An arginine that follows three consecutive glycines marks the site on this target, a rhodanese-related sulfurtransferase from Bacteroidota. The binder is a 119-residue nanobody, numbered sequentially along its chain.

Target: MKEIDSSSNECIQVEVVKQALQQNEKIQIIDVRSKEEFVNNHIPEAINITLAEIENQIHQIKKDCKIITACGKGGGRSMDGAKLLKERGYNANWLCGGTNEWLNLK

Starting binder: QWQLVESGGGLVQAGGSLRLSCTASGFTVSDVETGWYRQTAGNEREWVAFIDDDGNTDYADSVKGRFTISRDNAKNTVYLQMNSLKPEDTAVYYCAASDYSGSRGEYYWGQGTPVTVSS

Backbone model:
């Protein structure tokens, strides 16, 4: 089954994304957590589109950017988000360690 | 070896309620993100709800306000309380846990528990 072999979907390290942003590479960070989680803390450069809203809000996601999906600690919702976006033709991967690692929260 | 076993599915009339259980072995459910998914014949699995290791929850819009995910750490079990059920909720329900400790995320799935909502 196509969806079961998602184990090949690798994450991208926080430091790689930070360096790419510093070098003005086209990156769009999408926080897929709930609005409440996003308001509490988030990656400053991120926009909030929950996992449930990605399909409805896909027009806000830029096809010419590398898309980085983020949740709290990585995996889970961010993997689901990246997988969905890949199926829709986006260059997407999930963020290793999520928002917590980006913000040095543990 | 990580294993997940769903239970609690069955036949229920529209407007009714069911509680699904997902019991884990081989790992501690509060250390990972666990979710519920559902699948109808010929379609891909659809995300329903998540609970993360900190206890944060999120839901698909189609179930928001009707379904509640929760966790009992002493029983190593995650629950999905399904209220105000509709015929559109008919599906096989799966729980899944994600292991994202490495750079390659993996999902571990249960066998599924069927739910039928009759009108």
């Amino acid at each position: 089954m196509k969806e079961i072999d998602s184990s090949s979907n690798e994450c991208i390290q926080v430091e790689v994304v930070k360096q790419a942003l510093q070098q003005n590479e086209k990156i769009q960070i999408i926080d897929v957590r709930s609005k409440e989680e996003f308001v509490n803390n988030h990656i400053p450069e991120a926009i909030n589109i929950t996992l449930a809203e990605i399909e409805n809000q896909i027009h806000q996601i830029k096809k010419d950017c590398k898309i980085i999906t983020a949740c709290g600690k990585g995996g889970g919702r961010s993997m689901d988000g990246a997988k969905l976006l890949k199926e829709r033709g986006y260059n997407a991967n999930w963020l290793c360690g999520g928002t917590n690692e980006w913000l040095n929260l543990k | 070896q990580w294993q997940l076993v769903e239970s609690g599915g069955g036949l229920v009339q529209a407007g009714g309620s069911l509680r699904l259980s997902c019991t884990a072995s081989g790992f501690t459910v509060s250390d990972v993100e666990t979710g519920w998914y559902r699948q109808t014949a010929g379609n891909e699995r659809e995300w329903v709800a998540f609970i993360d290791d900190d206890g944060n929850t999120d839901y698909a819009d189609s179930v928001k306000g009707r379904f509640t995910i929760s966790r009992d750490n002493a029983k190593n079990t995650v629950y999905l309380q399904m209220n105000s059920l509709k015929p559109e909720d008919t599906a096989v329900y799966y729980c899944a846990a994600s292991d994202y400790s490495g750079s390659r995320g993996e999902y571990y799935w249960g066998q599924g528990t069927p739910v039928t909502v009759s009108s």

All structures and binding outcomes here are computed, not measured. Initially that arginine, target Arg77, forms salt bridges with binder Glu33 and Asp58, while the binder's CDR3 loop lies across target Gly74 to Gly76. Each step modifies the reference, meaning the best design so far.

Does D58M+Y107R bind better or worse than the starting design? Better; predicted binding improves, and both substitutions are kept. In CDR2, Met58 trades aspartate's salt bridge for packing against target Thr50, Leu51 and Arg77. In CDR3, Arg107 keeps tyrosine's hydrogen bond to the target's Gly76 backbone, gives up packing on Met79 and Asp80, and pairs with the charge of Asp80. Neither substitution can be credited alone.

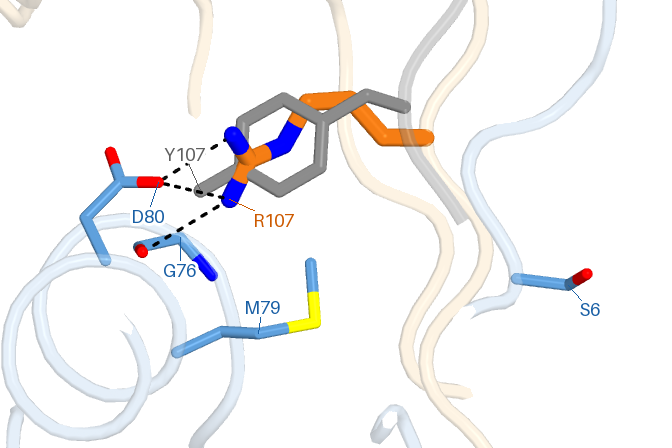
Y107R beside target Gly76, Met79 and Asp80, with the old side chain gray, the new one orange and target residues blue. Here and below, any dashes link polar atoms that lie close in one sampled model; only those that persist from model to model count as bonds in the text.

Is R107I predicted to strengthen or weaken binding? To weaken it greatly, and no reliable complex emerges. Tyrosine and arginine both make polar contacts with target Gly76 and Asp80, which isoleucine's short hydrocarbon side chain presumably cannot replace.

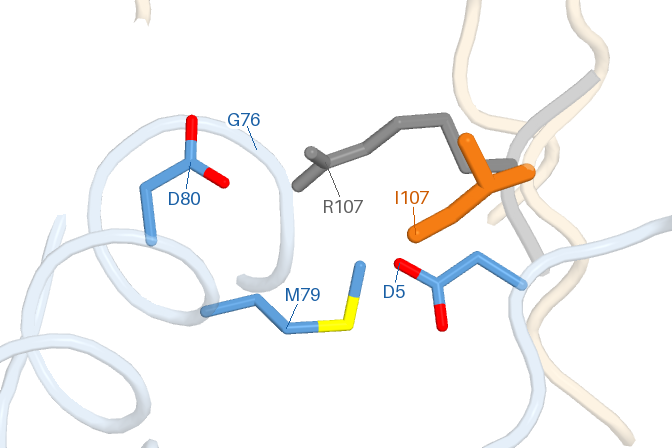
R107I laid onto the earlier pose, near target Gly76, Met79 and Asp80.

True or false: N56H and the reference bind about equally? False; the variant is predicted to bind worse. Binder Asn56, in CDR2, rests against target Glu37 and hydrogen-bonds to it. A histidine ring may not reproduce the amide's geometry, though the variant's placement is too uncertain to tell.

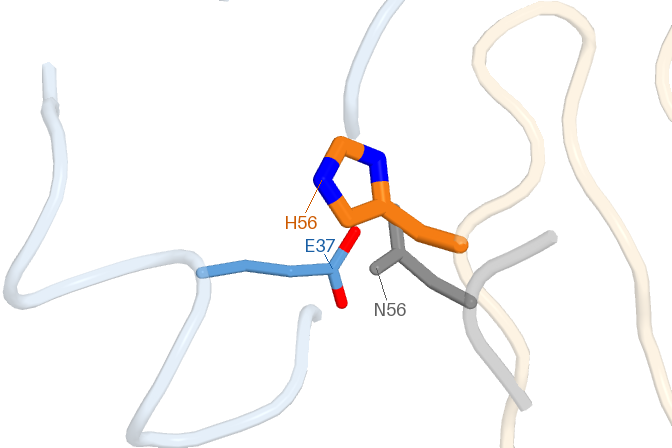
N56H beside target Glu37.

Is E33F likely to strengthen binding? No, a large loss is predicted, with no dependable pose. Binder Glu33, in CDR1, lies against target Gly76 and engages both the backbone and the charge of Arg77. Phenylalanine can make neither polar interaction, which probably explains the loss.

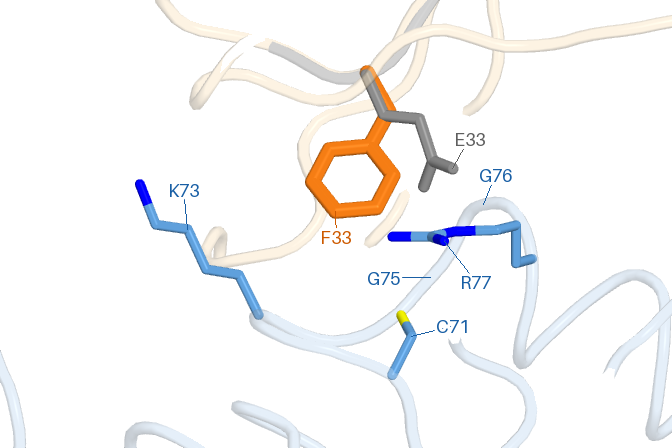
E33F laid onto the earlier pose, near target Lys73, Gly76 and Arg77.

Is M58W+G105R worth making? Probably not; binding is predicted to fall steeply, and the binder cannot be placed with confidence. Tryptophan may crowd methionine's spot by target Thr50, Leu51 and Arg77. Equally, arginine may not fit where CDR3's Gly105 grazes target Asn9, Met79 and Trp94. This step cannot separate the two.

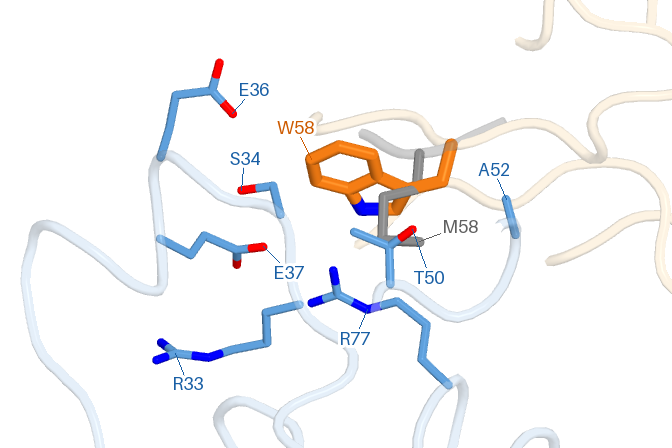
M58W among target Arg33, Ser34, Thr50 and Arg77.

What happens to binding with F50V? It is predicted to improve, and Val50 joins the reference. This CDR2 position lets go of target Leu51 but still presses against Arg77. The smaller hydrophobic side chain may leave that arginine more room, though the contacts alone do not explain the gain.

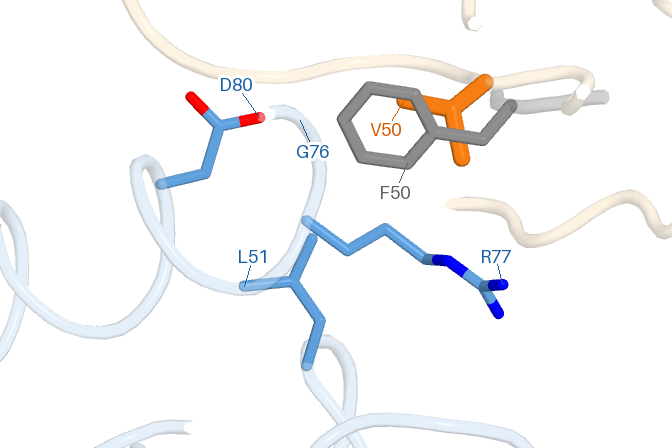
F50V near target Leu51, Gly76, Arg77 and Asp80.

Would M58Y bind better or worse than the reference? Far worse in the prediction, which yields no trustworthy arrangement. Binder Met58 now nestles among target Arg33, Ser34, Thr50, Leu51 and Arg77. A flexible chain probably fits there where a rigid ring cannot, consistent with the tryptophan variant.

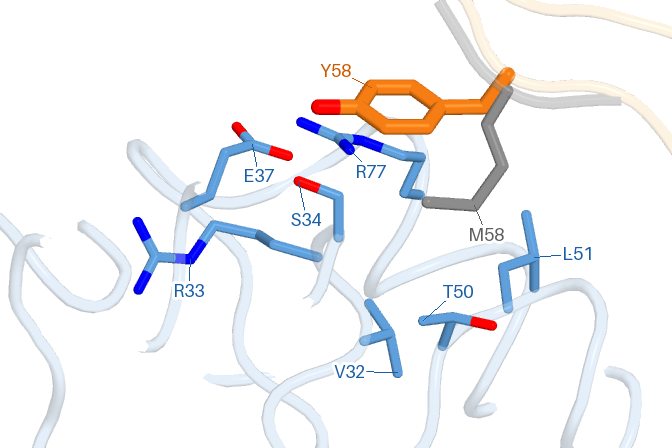
M58Y laid onto the earlier pose, among target Arg33, Ser34, Thr50, Leu51 and Arg77.

Should S98F strengthen or weaken binding? It is predicted to strengthen it, and is carried forward. Serine at this CDR3 position only brushes target Gly76 and Met79, whereas phenylalanine covers Gly75, Gly76, Met79 and Trp94. Glycines leave their backbone exposed, plausibly offering a flat bed for the ring beside hydrophobic neighbours. Binder Arg104 also gains a salt bridge to target Glu10.

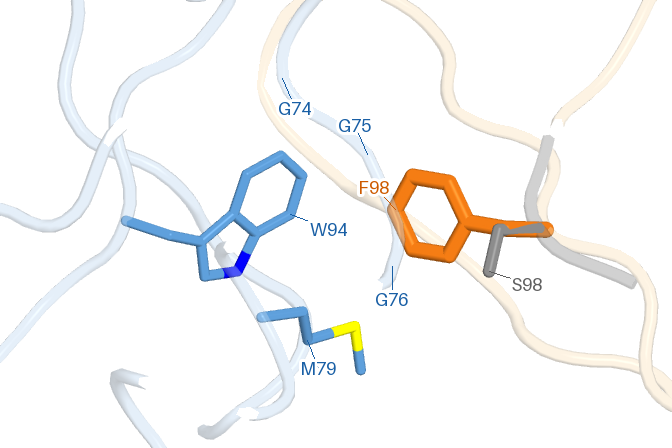
S98F beside target Gly75, Gly76, Met79 and Trp94.

S101D leaves binding about the same: true or false? False; the variant is predicted to bind better and becomes the reference. Neither serine nor aspartate at this CDR3 position touches the target consistently, and binder Tyr37 loses its packing against target Asp80. The contacts leave this gain unexplained.

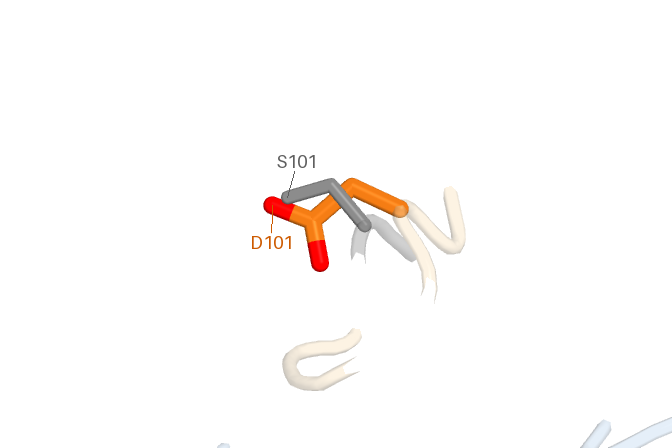
S101D, with no target residue close enough to draw.

Is V50F+M58D likely to strengthen binding? No, restoring these starting residues is predicted to weaken it. Binder position 50 touches target Arg77 either way. Binder Asp58 regains its salt bridge to that arginine, but loses most of methionine's packing and sits near the like charge of target Glu37. Both substitutions may contribute.

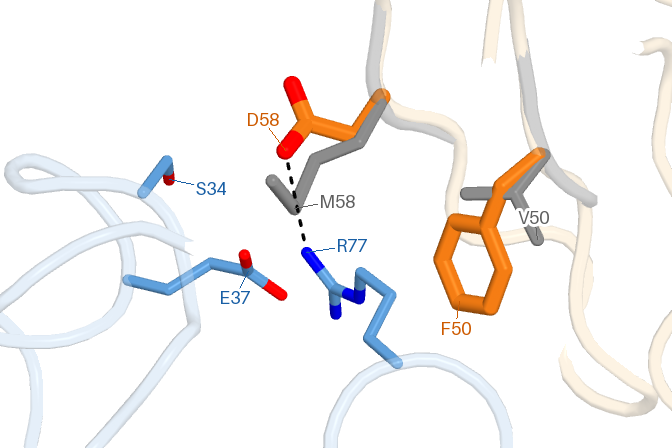
V50F+M58D near target Ser34, Glu37 and Arg77, with the old binder laid onto the new pose.

Would G102M be worthwhile? Probably not; binding is predicted to fall. The backbone of Gly102, in CDR3, hydrogen-bonds to target Gln13. Methionine loses that bond and merely skims target Trp94, apparently a poor exchange.

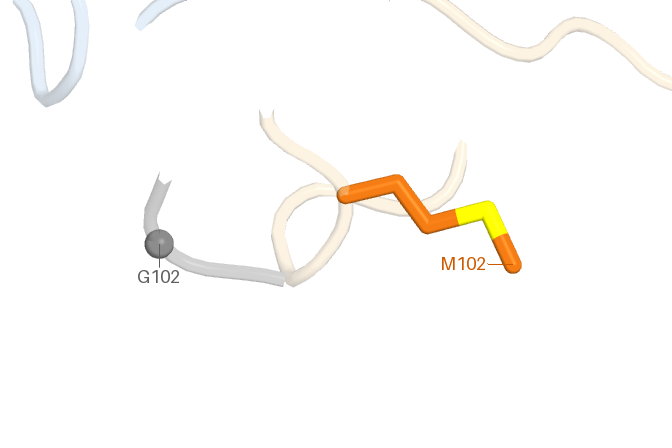
G102M, with the old binder laid onto the new pose and no target residue near enough to draw.

What happens with G102T? Predicted binding gets weaker. Threonine also loses the bond to target Gln13 and hardly reaches Trp94. That such different side chains behave alike suggests the loop relies on glycine's backbone freedom.

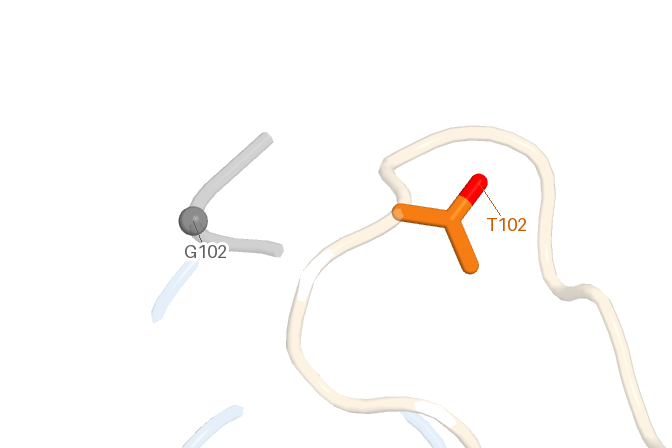
G102T, with the old binder overlaid on the new pose and no target residue within drawing range.

Does Y108W bind better or worse than the reference? Neither; predicted binding is about the same, so Tyr108 stays. This CDR3 tyrosine leans on target Lys2, while tryptophan finds no lasting partner, suggesting that the contact matters little.

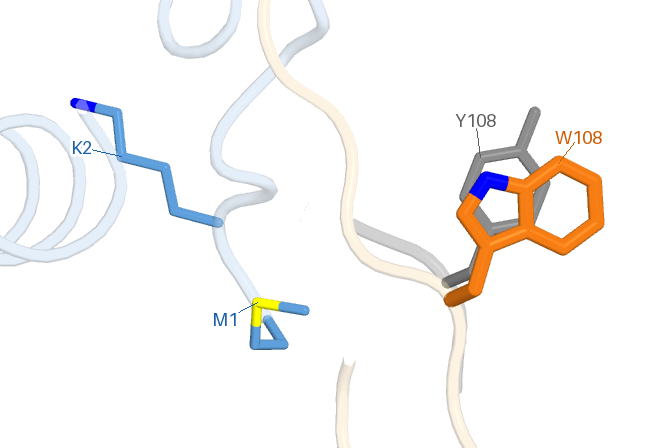
Y108W near target Met1 and Lys2.

Is R104Y expected to strengthen or weaken binding? It is expected to weaken it sharply. Tyrosine at this CDR3 position still lies against target Glu10 but cannot form arginine's salt bridge, so charge appears to matter. Contacts also change elsewhere, including loss of the bridge from binder Asp54 to target Lys73.

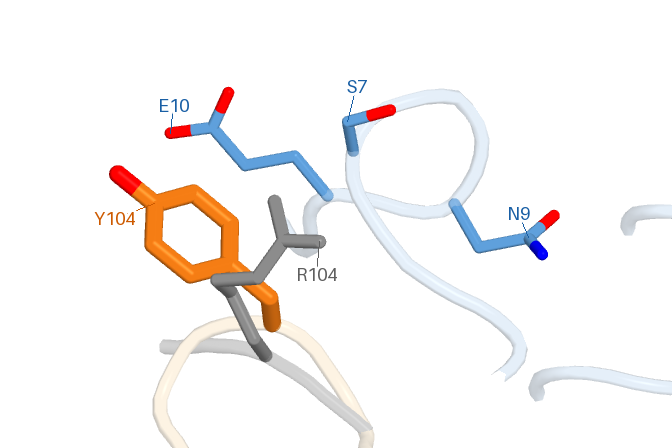
R104Y beside target Ser7, Asn9 and Glu10.

True or false: F98W binds about as well as the reference? False; its predicted binding is far worse. Tryptophan retains target Gly75, Gly76 and Met79, but both it and binder Tyr100 lack the reference's contact with target Trp94. The larger ring may unsettle the loop's fit.

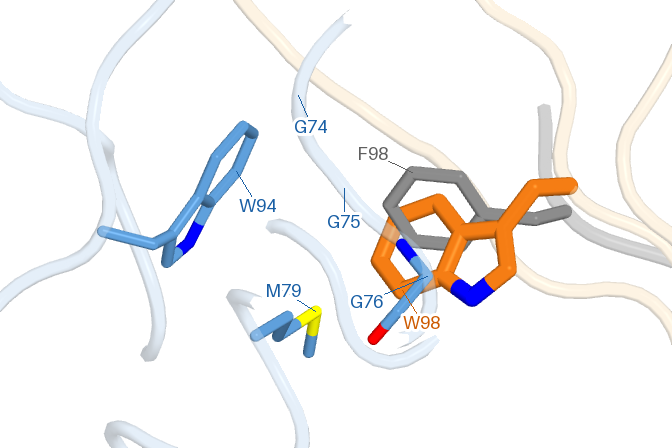
F98W beside target Gly75, Gly76, Met79 and Trp94.

Is F98Y likely to strengthen binding? No, it is predicted to weaken it. Tyrosine contacts target Gly74, Gly75 and Met79, leaving Gly76 and Trp94. Accommodating the added hydroxyl perhaps moves the ring off phenylalanine's seat.

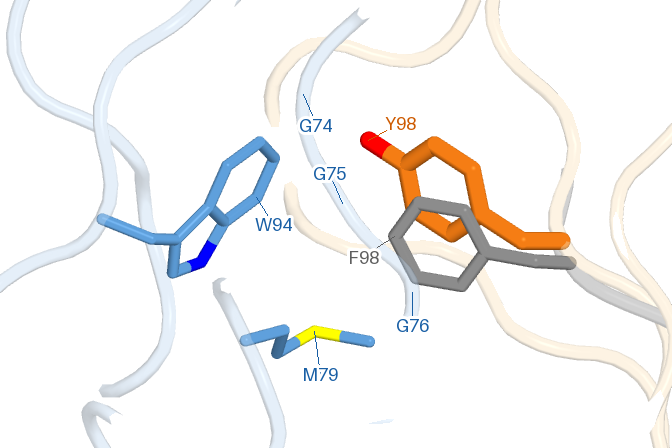
F98Y near target Gly74, Gly75, Gly76, Met79 and Trp94.

Is F98W+G102H worth trying? Probably not; a large drop is predicted, and the binder shifts on the target. Binder Trp98 keeps phenylalanine's partners and adds a hydrogen bond to the target's Gly74 backbone. However, binder His102 loses the bond to target Gln13, and binder Asp53 and Asp54 lose contacts with target Lys73. The blame cannot be divided, but touching target Trp94 again evidently does not rescue this tryptophan variant.

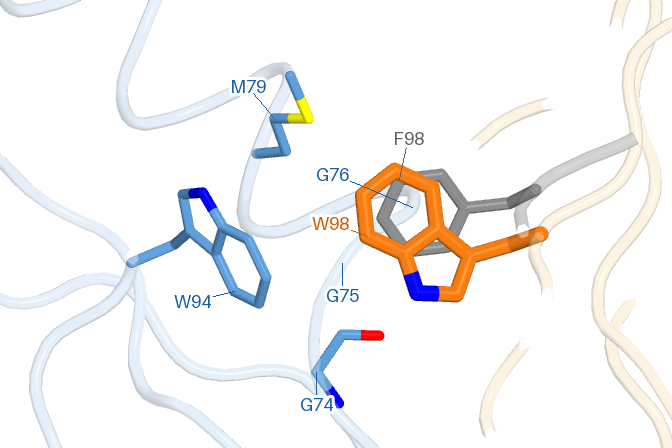
F98W, from the paired substitution, beside target Gly74, Gly76, Met79 and Trp94.

The best design overall is F50V+D58M+S98F+S101D+Y107R, predicted to bind far better than the start through a confidently modelled interface.

Final binder: QWQLVESGGGLVQAGGSLRLSCTASGFTVSDVETGWYRQTAGNEREWVAVIDDDGNTMYADSVKGRFTISRDNAKNTVYLQMNSLKPEDTAVYYCAAFDYDGSRGERYWGQGTPVTVSS

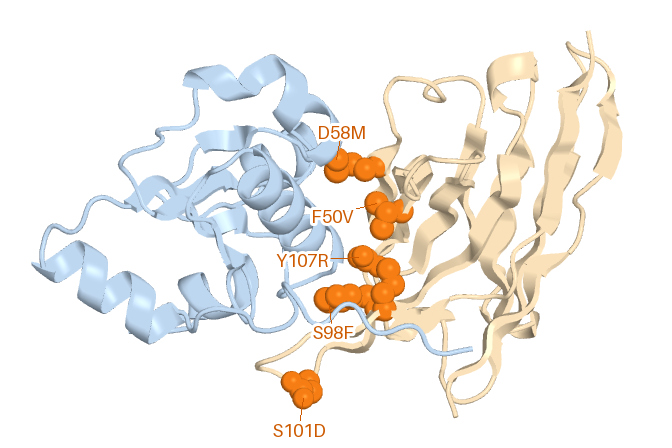
The final complex, with the target pale blue, the binder pale orange and side chains that differ from the start as orange spheres.

The predictions favor a binder that surrounds target Arg77 with a small hydrophobic Val50, a flexible Met58 and an acidic Glu33, with Asn56 bonding to nearby target Glu37. Over the target's glycines, Met79 and Trp94, they prefer a plain phenyl ring at binder position 98. They also favor binder Arg104 and Arg107 opposite target Glu10 and Asp80, glycine at 102 and, for unclear reasons, aspartate at 101, while 108 tolerates tyrosine or tryptophan. On the same computed evidence, the binder should avoid the aromatic replacements tried at 33, 56, 58 and 104, a larger or hydroxylated ring at 98, a side chain at 102 and a short nonpolar residue at 107.